Antibody substitutions against a phage tail assembly protein

The target is a phage tail assembly protein from Actinomycetota, or possibly one domain of it.

Target sequence: MSEITVTPMESGWFGVQVSEGKVETSHRVRVPDDLTERLGLADEGQPDGVQLVRESMGFLLEREPATSILEEFSLDDIAKYFPEYYAELRTRISG

Starting antibody Fv: VH: EVTLKESGPALVKPTQTLTLTCTFSGFPEGFLKLDLGWIRQPPGKALEWLANINHKDEKVYNPSLKNRLTISKDTSKNQVVLTMTNMDPVDTATYYCARIAGDSFDVWGQGTMVTVSS VL: DIQMTQSPSSLSASVGDRVTITCLASEDIDDLLAWYQQKPGKAPKLLIYAADTLHSGVPSRFSGSGSGTDYTLTISSLQPEDFATYYCQQFYSYPYTFGGGTKVEIK

In silico complex, binder last:
């Protein structure tokens, strides 16, 4: 199973450490300013960036090995390839 | 889902230059590494690694092939191209492209057979 | 160059048997070893990477072990679809090198 550690960095950016068995990877991940609004969670369940990034990385790691993921990317790129991403993320954050 | 397909000539004469194209699809450019390699397999023999190109356009070649190889990537066409000069009958093989994910070749194309014969 | 020596070169076994294939590296490869399965006329398929990590979708009867220079692929209960040639490959240093293959035949 994957272990995911998320640490805030500069505004909108997060450091992510992933452990998958013997494999460890590190990533810089951006949370776009408008992501919470796109999720429809702005007022009542405002998720912090750490939660958004952790759940988003979990979503990706169910689908791709950590070693195939870029060292730097933005969460809004995920939906371009996985159209279900926003709906899944909403469920994981709200649940 | 990443898929790969090799294309090129089935028959090449000795001394000619072989050009092989790997066309990739299903690749999410914004968050996945585009790291690819070429491997060949002579009929009935073991696999031999040829070259890699990574997402930073860094290239590494099998030194036994003495600069006969050139690898390049054209992301606008979803292609990686391998060129191999001065072909010889011993270069007859099935040529594969494959995705590199960390410490393995995790997705392979179906391969393309190249016969070198006069 | 790191030489990879597989043994045996071929074997024959019955359905349900435990099958063990070994791969010996000429120097320490720090667990950076992959196992591939190849059926006739098909491309290789990744089974195991990093010596012991099962690739997604690969049946749990396949496992990898070993360290340093000595590595093993095990099929705990051989199935008819496991008839194939198996290759190990080191991913530690260039040039990447493959073992000579082990052909597994099922009676």
């Amino acid at each position: 199973m994957s272990e995911i550690t998320v640490t805030p960095m500069e505004s909108g950016w997060f450091g992510v450490q992933v452990s998958e068995g013997k494999v460890e990877t590190s990533h810089r991940v951006r949370v776009p300013d408008d992501l919470t609004e796109r999720l429809g969670l702005a007022d009542e369940g405002q998720p912090d960036g750490v939660q958004l990034v952790r759940e988003s990385m979990g979503f990706l790691l169910e689908r791709e090995p950590a070693t195939s993921i870029l060292e730097e990317f933005s969460l809004d790129d995920i939906a371009k390839y996985f159209p279900e991403y926003y709906a899944e993320l909403r469920t994981r954050i709200s649940g | 889902e990443v898929t790969l397909k090799e294309s090129g000539p089935a028959l090449v004469k000795p001394t000619q230059t072989l050009t092989l194209t790997c066309t990739f699809s299903g690749f999410p450019e914004g968050f996945l590494k585009l790291d690819l390699g070429w491997i060949r397999q002579p009929p009935g023999k073991a696999l031999e690694w040829l070259a890699n190109i990574n997402h930073k356009d860094e290239k590494v070649y099998n030194p036994s092939l003495k600069n006969r190889l050139t690898i390049s990537k054209d992301t606008s066409k979803n292609q990686v191209v391998l060129t191999m000069t001065n072909m010889d009958p011993v270069d007859t093989a099935t040529y594969y492209c494959a995705r590199i994910a960390g410490d393995s070749f995790d997705v392979w194309g179906q391969g393309t057979m190249v016969t070198v014969s006069s | 160059d790191i030489q990879m020596t597989q043994s045996p070169s071929s074997l024959s076994a019955s359905v349900g048997d435990r099958v063990t294939i070994t791969c010996l590296a000429s120097e320490d490869i720090d667990d950076l070893l992959a196992w591939y399965q190849q059926k006739p006329g098909k491309a290789p398929k990744l089974l195991i990477y990093a010596a012991d990590t099962l690739h997604s979708g690969v049946p749990s009867r396949f496992s990898g072990s070993g360290s340093g220079t000595d590595y093993t692929l095990t099929i705990s209960s051989l199935q008819p679809e496991d008839f194939a040639t198996y290759y190990c490959q080191q991913f530690y240093s260039y040039p990447y090198t493959f073992g000579g293959g082990t052909k597994v035949e099922i009676k």

The site spans the target's helices and loops from Leu60 to Phe82, together with Glu20, Lys22 and Val23. It includes a hydrophobic cluster of Leu60, Phe73, Ile78, Tyr81 and Phe82, and the acidic Glu64 and Glu71.

Every structure and binding effect here is computed rather than measured. Binder residues are marked VH or VL, unmarked residues are the target's, and numbering is sequential along each chain. Each mutant is built on and compared with the working design, the best so far.

1. True or false: VH Leu32 to Tyr with VH His55 to Tyr strengthens binding. Result: False; predicted binding gets weaker. In the starting design, VH Leu32 rests against Glu64, Ser68 and Ile69, while VH His55 touches Leu70 and hydrogen-bonds to Glu71. The mutant cannot be placed reliably on the target, so crowding by a larger ring is only a possibility.

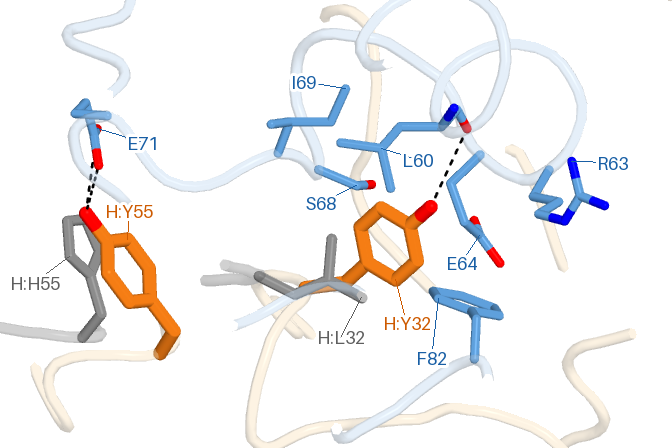
VH Leu32 to Tyr and VH His55 to Tyr, with old side chains gray, new ones orange, and target residues including Glu64, Ile69 and Glu71 blue. In every panel, a dashed line is a polar contact in that particular model; the text goes by what most predictions agree on, which may be fewer bonds.

2. Does the mutant with VH Leu32 to Asn and VH Arg99 to Pro gain or lose affinity? Result: It loses a great deal of predicted affinity. Asparagine offers less nonpolar surface to Ile69, and proline cannot replace the salt bridge from VH Arg99 to Glu64. Either could matter, but no dependable structure emerges.

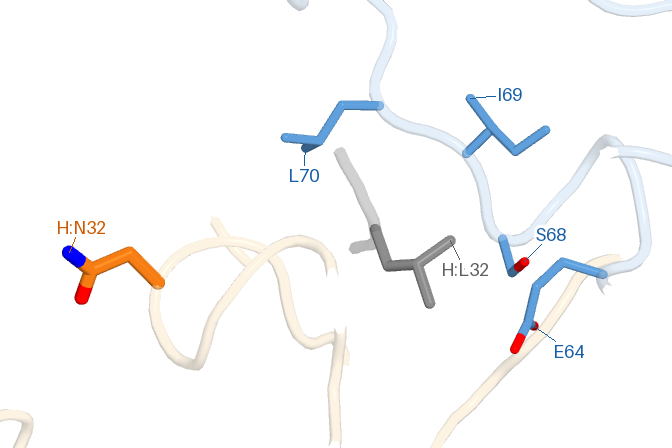
VH Leu32 to Asn, overlaid on the working design's pose beside target Glu64, Ser68 and Ile69.

3. Would VH Phe31 to Leu with VH Leu32 to Asp help or hurt the interaction? Result: Hurt, and badly, in the prediction. VH Phe31 sits in the hydrophobic cluster, and VH Leu32 lies against Glu64, which might repel an aspartate. The new contacts are uncertain, and the two effects cannot be separated.

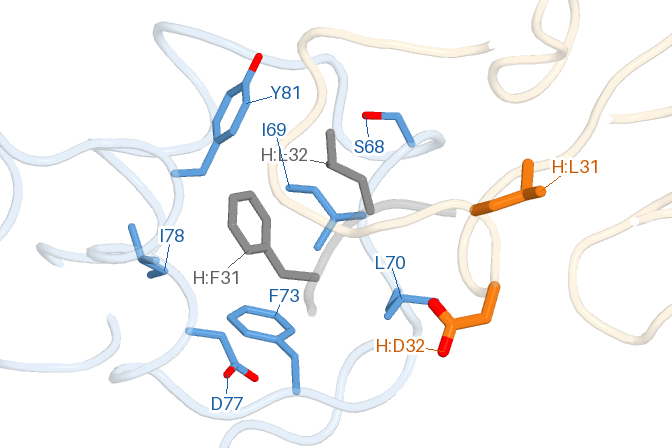
VH Phe31 to Leu and VH Leu32 to Asp, overlaid on the working design's pose near target Ile69, Phe73 and Ile78.

4. Does VH His55 to Tyr with VL Asp31 to Gly compromise binding? Result: No, it is a predicted improvement, and both substitutions enter the working design. VH Tyr55, in CDR-H2, keeps the Leu70 contact and the hydrogen bond to Glu71, and now also lies against that glutamate. VL Gly31 gives up a salt bridge to Lys22. The broader ring may outweigh that loss, which would point to VH Tyr32 as the trouble in mutant 1.

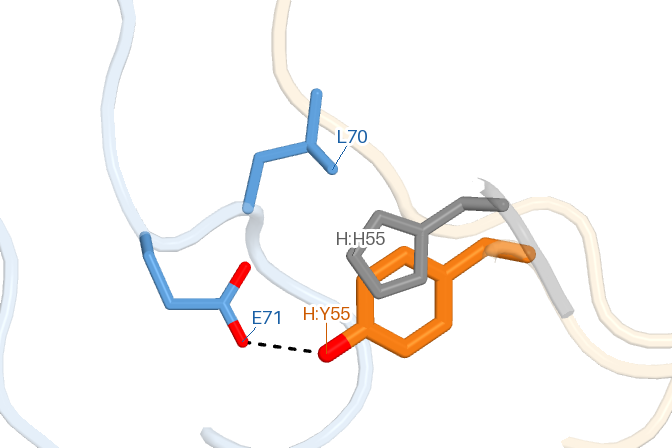
VH His55 to Tyr beside target Leu70 and Glu71.

5. Does VH Glu29 to Arg with VH Tyr55 to Trp improve the fit at the interface? Result: No, computed binding worsens sharply. VH Glu29 only grazes Leu70, whereas VH Tyr55 bonds to Glu71. Tryptophan is bulkier and lacks the hydroxyl, but with no trustworthy placement, the charge reversal remains a suspect too.

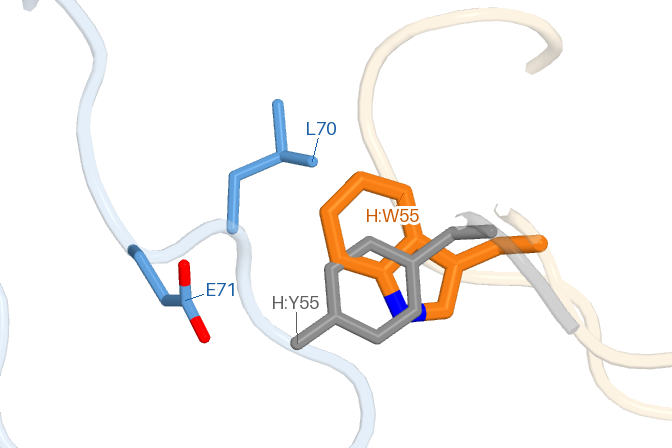
VH Tyr55 to Trp beside target Leu70 and Glu71.

6. True or false: VH Glu29 to Val with VH Ser104 to Ala tightens binding. Result: False; modelled binding weakens. VH Val29 gains a backbone hydrogen bond to Tyr81, and VH position 104 has no stable contact before or after. Elsewhere, VH Val2 loses its backbone bond to Tyr81 and VL Asp30 its salt bridge to Lys22, which may explain the decline.

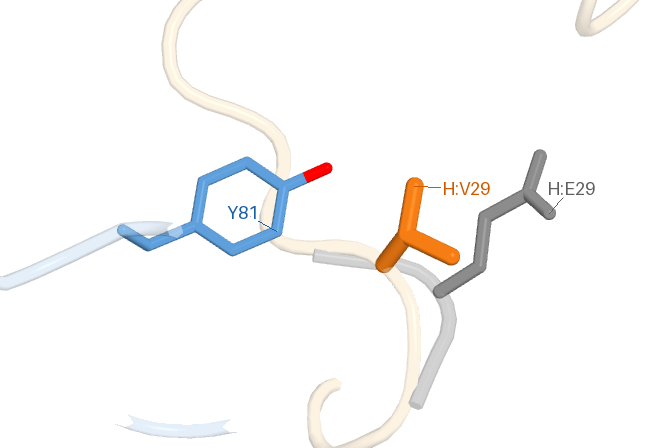
VH Glu29 to Val beside target Tyr81.

7. Is affinity gained or lost with VH Tyr55 to His and VH Gly102 to Asn? Result: The mutant is predicted to lose affinity. VH Gly102 only brushes Pro65 and Thr67, and the mutant's own contacts are unresolved. Since the histidine undoes part of mutant 4, losing the tyrosine's fit against Leu70 and Glu71 is a plausible cause.

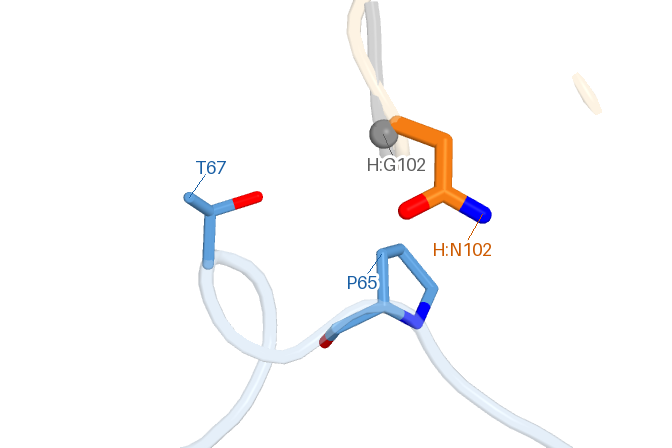
VH Gly102 to Asn, overlaid on the working design's pose beside target Pro65 and Thr67.

8. Would VH Phe31 to Leu with VH Gly102 to Asn help or hurt? Result: Help, according to the prediction, and both are carried forward. VH Leu31 no longer reaches Tyr81 or Phe82, but keeps Leu60, Phe73, Asp77, Ile78 and the backbone hydrogen bond with Leu70. VH Asn102 settles against Pro65 and hydrogen-bonds to Thr67 through both backbone and side chain. An unfavorable approach of VH Asp106 to Glu64 disappears, as does the VL Asp30 salt bridge. Both substitutions appear in earlier losing mutants, so their partners there may be responsible.

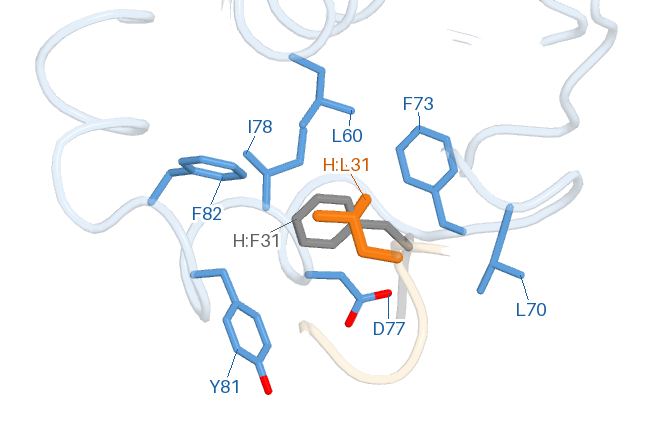
VH Phe31 to Leu among target Leu60, Phe73, Ile78, Tyr81 and Phe82.

9. Does VH Pro28 to Met with VH Asn102 to Leu compromise binding? Result: No, predicted binding roughly matches the working design, which stays as it is. VH Met28 keeps Tyr81 and adds Phe82. VH Leu102 retains the Pro65 contact and the backbone bond to Thr67, but cannot make the side-chain bond. Added packing may offset the lost polar contact.

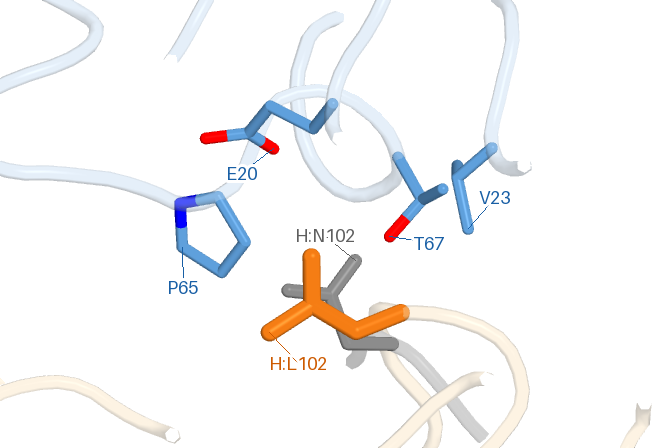
VH Asn102 to Leu near target Val23, Pro65 and Thr67.

10. Does VH Glu29 to Phe with VH Asp103 to Tyr improve complementarity? Result: Yes, computed binding improves, and both join the working design. Neither acidic residue has a stable contact beforehand. VH Tyr103 now lies against Val23, while VH Phe29 skims Leu70 and Tyr81. VH Leu31 also reaches Phe82, and VL Asp30 regains Lys22. New packing probably helps, as may shedding negative charge near an acidic site.

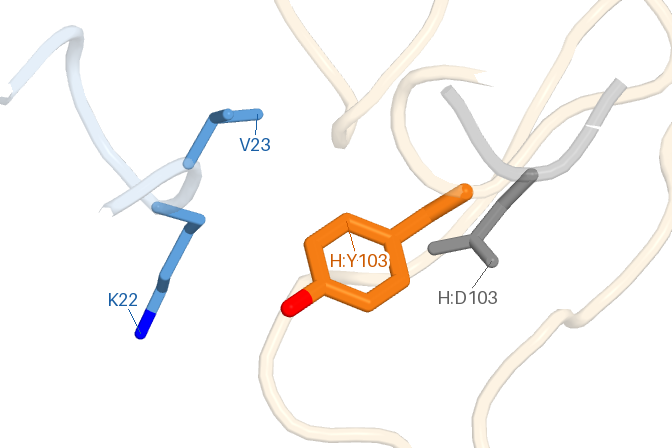
VH Asp103 to Tyr beside target Lys22 and Val23.

11. True or false: VH Leu31 to Asp with VL Asp30 to Glu strengthens binding. Result: False; binding is expected to be far weaker. No reliable bound arrangement is found, but putting a carboxylate where VH Leu31 meets the hydrophobic cluster should be costly. The VL substitution seems milder, since it preserves the charge that pairs with Lys22.

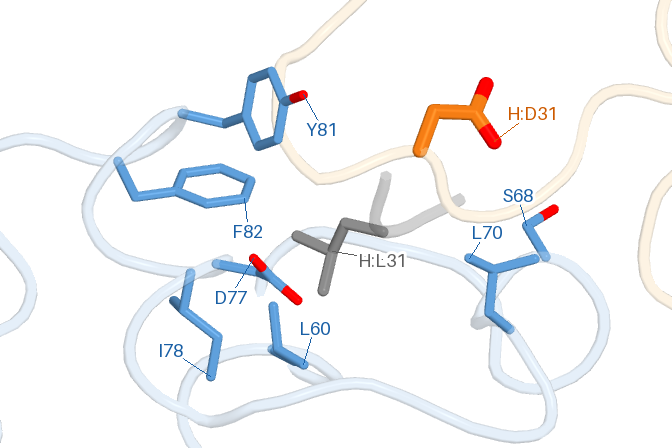
VH Leu31 to Asp, overlaid on the working design's pose among target Leu60, Ile78, Tyr81 and Phe82.

12. Does the mutant with VH Leu31 to Phe and VH Tyr55 to His gain or lose affinity? Result: It loses heavily in predicted affinity. VH Phe31 still contacts the whole cluster, but the backbone bond with Leu70 is gone. VH His55 merely grazes Glu71, losing the hydrogen bond and the Leu70 contact. Both residues make those contacts in the starting design, so their fit appears to depend on their surroundings.

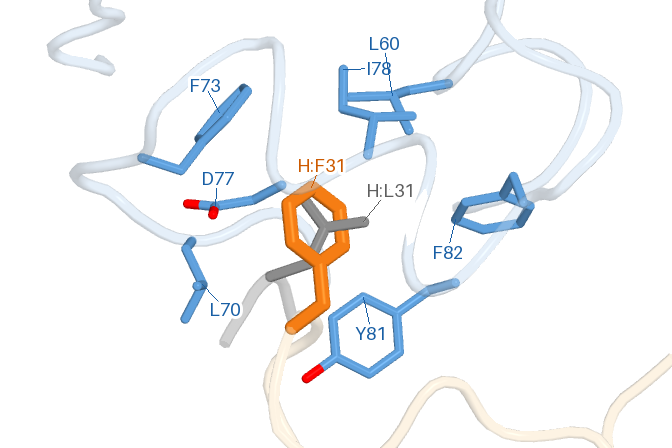
VH Leu31 to Phe with target Leu60, Leu70, Phe73 and Ile78.

13. Would VH Leu31 to Phe with VH Tyr55 to Arg help or hurt? Result: Hurt, by a wide predicted margin. Arginine might seem a natural partner for Glu71, but the complex is too uncertain to show any pairing. It may cover Leu70 less well than tyrosine, though the phenylalanine shared with mutant 12 could equally be responsible.

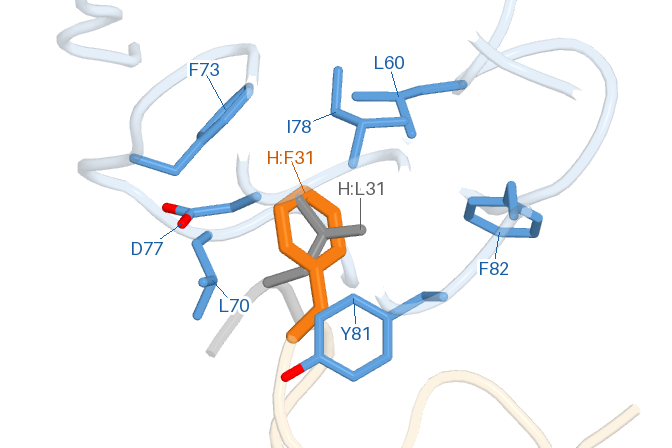
VH Leu31 to Phe with target Phe73, Asp77, Tyr81 and Phe82.

14. Does VH Pro28 to Trp with VH Gly30 to Tyr compromise binding? Result: Yes, modelled binding suffers. VH Trp28 keeps Tyr81 and adds Lys80, but VH Tyr30, like the glycine, makes only glancing contacts. VH Leu31 loses Phe82, and VL Asp30 loses Lys22. Replacing proline and glycine with large rings may reshape CDR-H1.

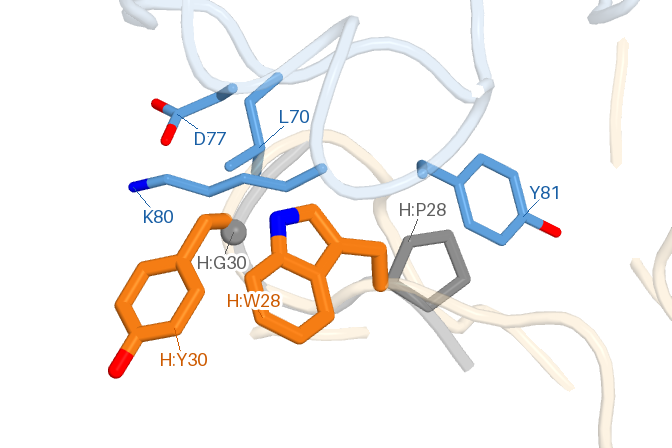
VH Pro28 to Trp and VH Gly30 to Tyr near target Leu70, Asp77, Lys80 and Tyr81.

15. Does VH Pro28 to Trp with VL Tyr49 to Lys improve the fit? Result: No, predicted binding is much worse. VH Trp28 again adds Lys80, now with a backbone bond to Tyr81. The framework residue VL Tyr49 lightly touches Glu20 and Val23, whereas the lysine finds no stable partner. VH Leu31 again loses Phe82, and VH Arg99 and VH Ala101 slip off Pro65, suggesting that gains at the edge cost central packing.

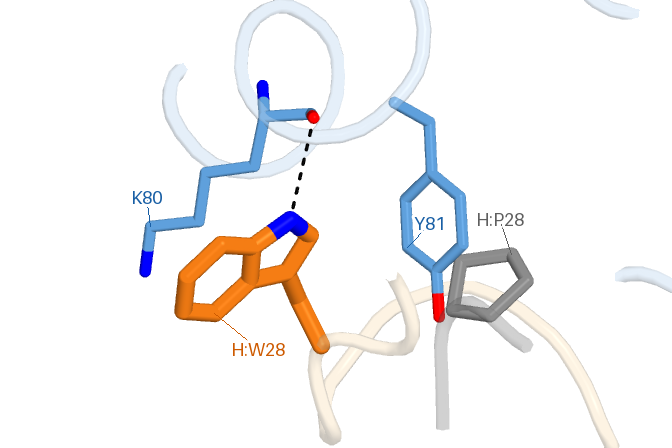
VH Pro28 to Trp beside target Lys80 and Tyr81.

The best design overall is mutant 10: VH: EVTLKESGPALVKPTQTLTLTCTFSGFPFGLLKLDLGWIRQPPGKALEWLANINYKDEKVYNPSLKNRLTISKDTSKNQVVLTMTNMDPVDTATYYCARIANYSFDVWGQGTMVTVSS VL: DIQMTQSPSSLSASVGDRVTITCLASEDIDGLLAWYQQKPGKAPKLLIYAADTLHSGVPSRFSGSGSGTDYTLTISSLQPEDFATYYCQQFYSYPYTFGGGTKVEIK

It carries VH Glu29 to Phe, VH Phe31 to Leu, VH His55 to Tyr, VH Gly102 to Asn, VH Asp103 to Tyr and VL Asp31 to Gly. Its predicted binding is far better than the starting design's, with moderate confidence in the modelled interface.

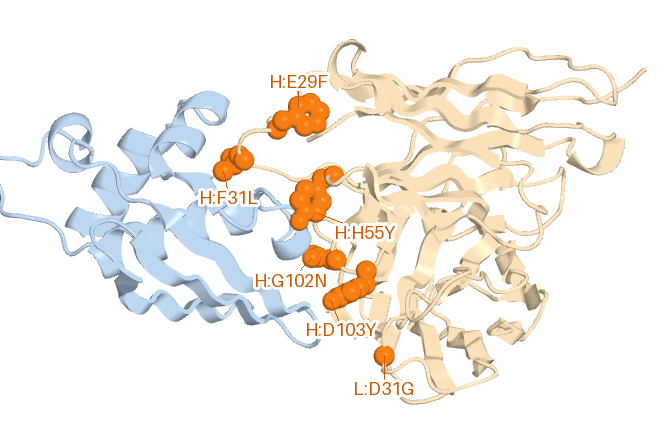
The final complex, with the target pale blue, the binder pale orange and side chains that differ from the start as orange spheres.

Because the substitutions come in pairs, preferences at single positions are inferences. The predictions favor a nonpolar VH residue 31 in the hydrophobic cluster, with leucine in the best design and its backbone bonded to Leu70. Beside it, they retain VH Leu32 against Ile69, and the untested VH Lys33 bonds to Ser68 and pairs with Glu71. They favor tyrosine at VH 55, covering Leu70 while hydrogen-bonding to Glu71. In CDR-H3, they favor VH Arg99 opposite Glu64, asparagine or perhaps leucine at VH 102 against Pro65 and Thr67, and an aromatic ring at VH 103 on Val23. VL Asp30 supplies the acid for Lys22.

The predictions disfavor mutants with aspartate at VH 31, polar or bulkier replacements at VH 32, proline at VH 99, or histidine, tryptophan or arginine in place of VH Tyr55. They also disfavor those with tryptophan at VH 28, where extra contact at the edge comes with less packing in the hydrophobic cluster.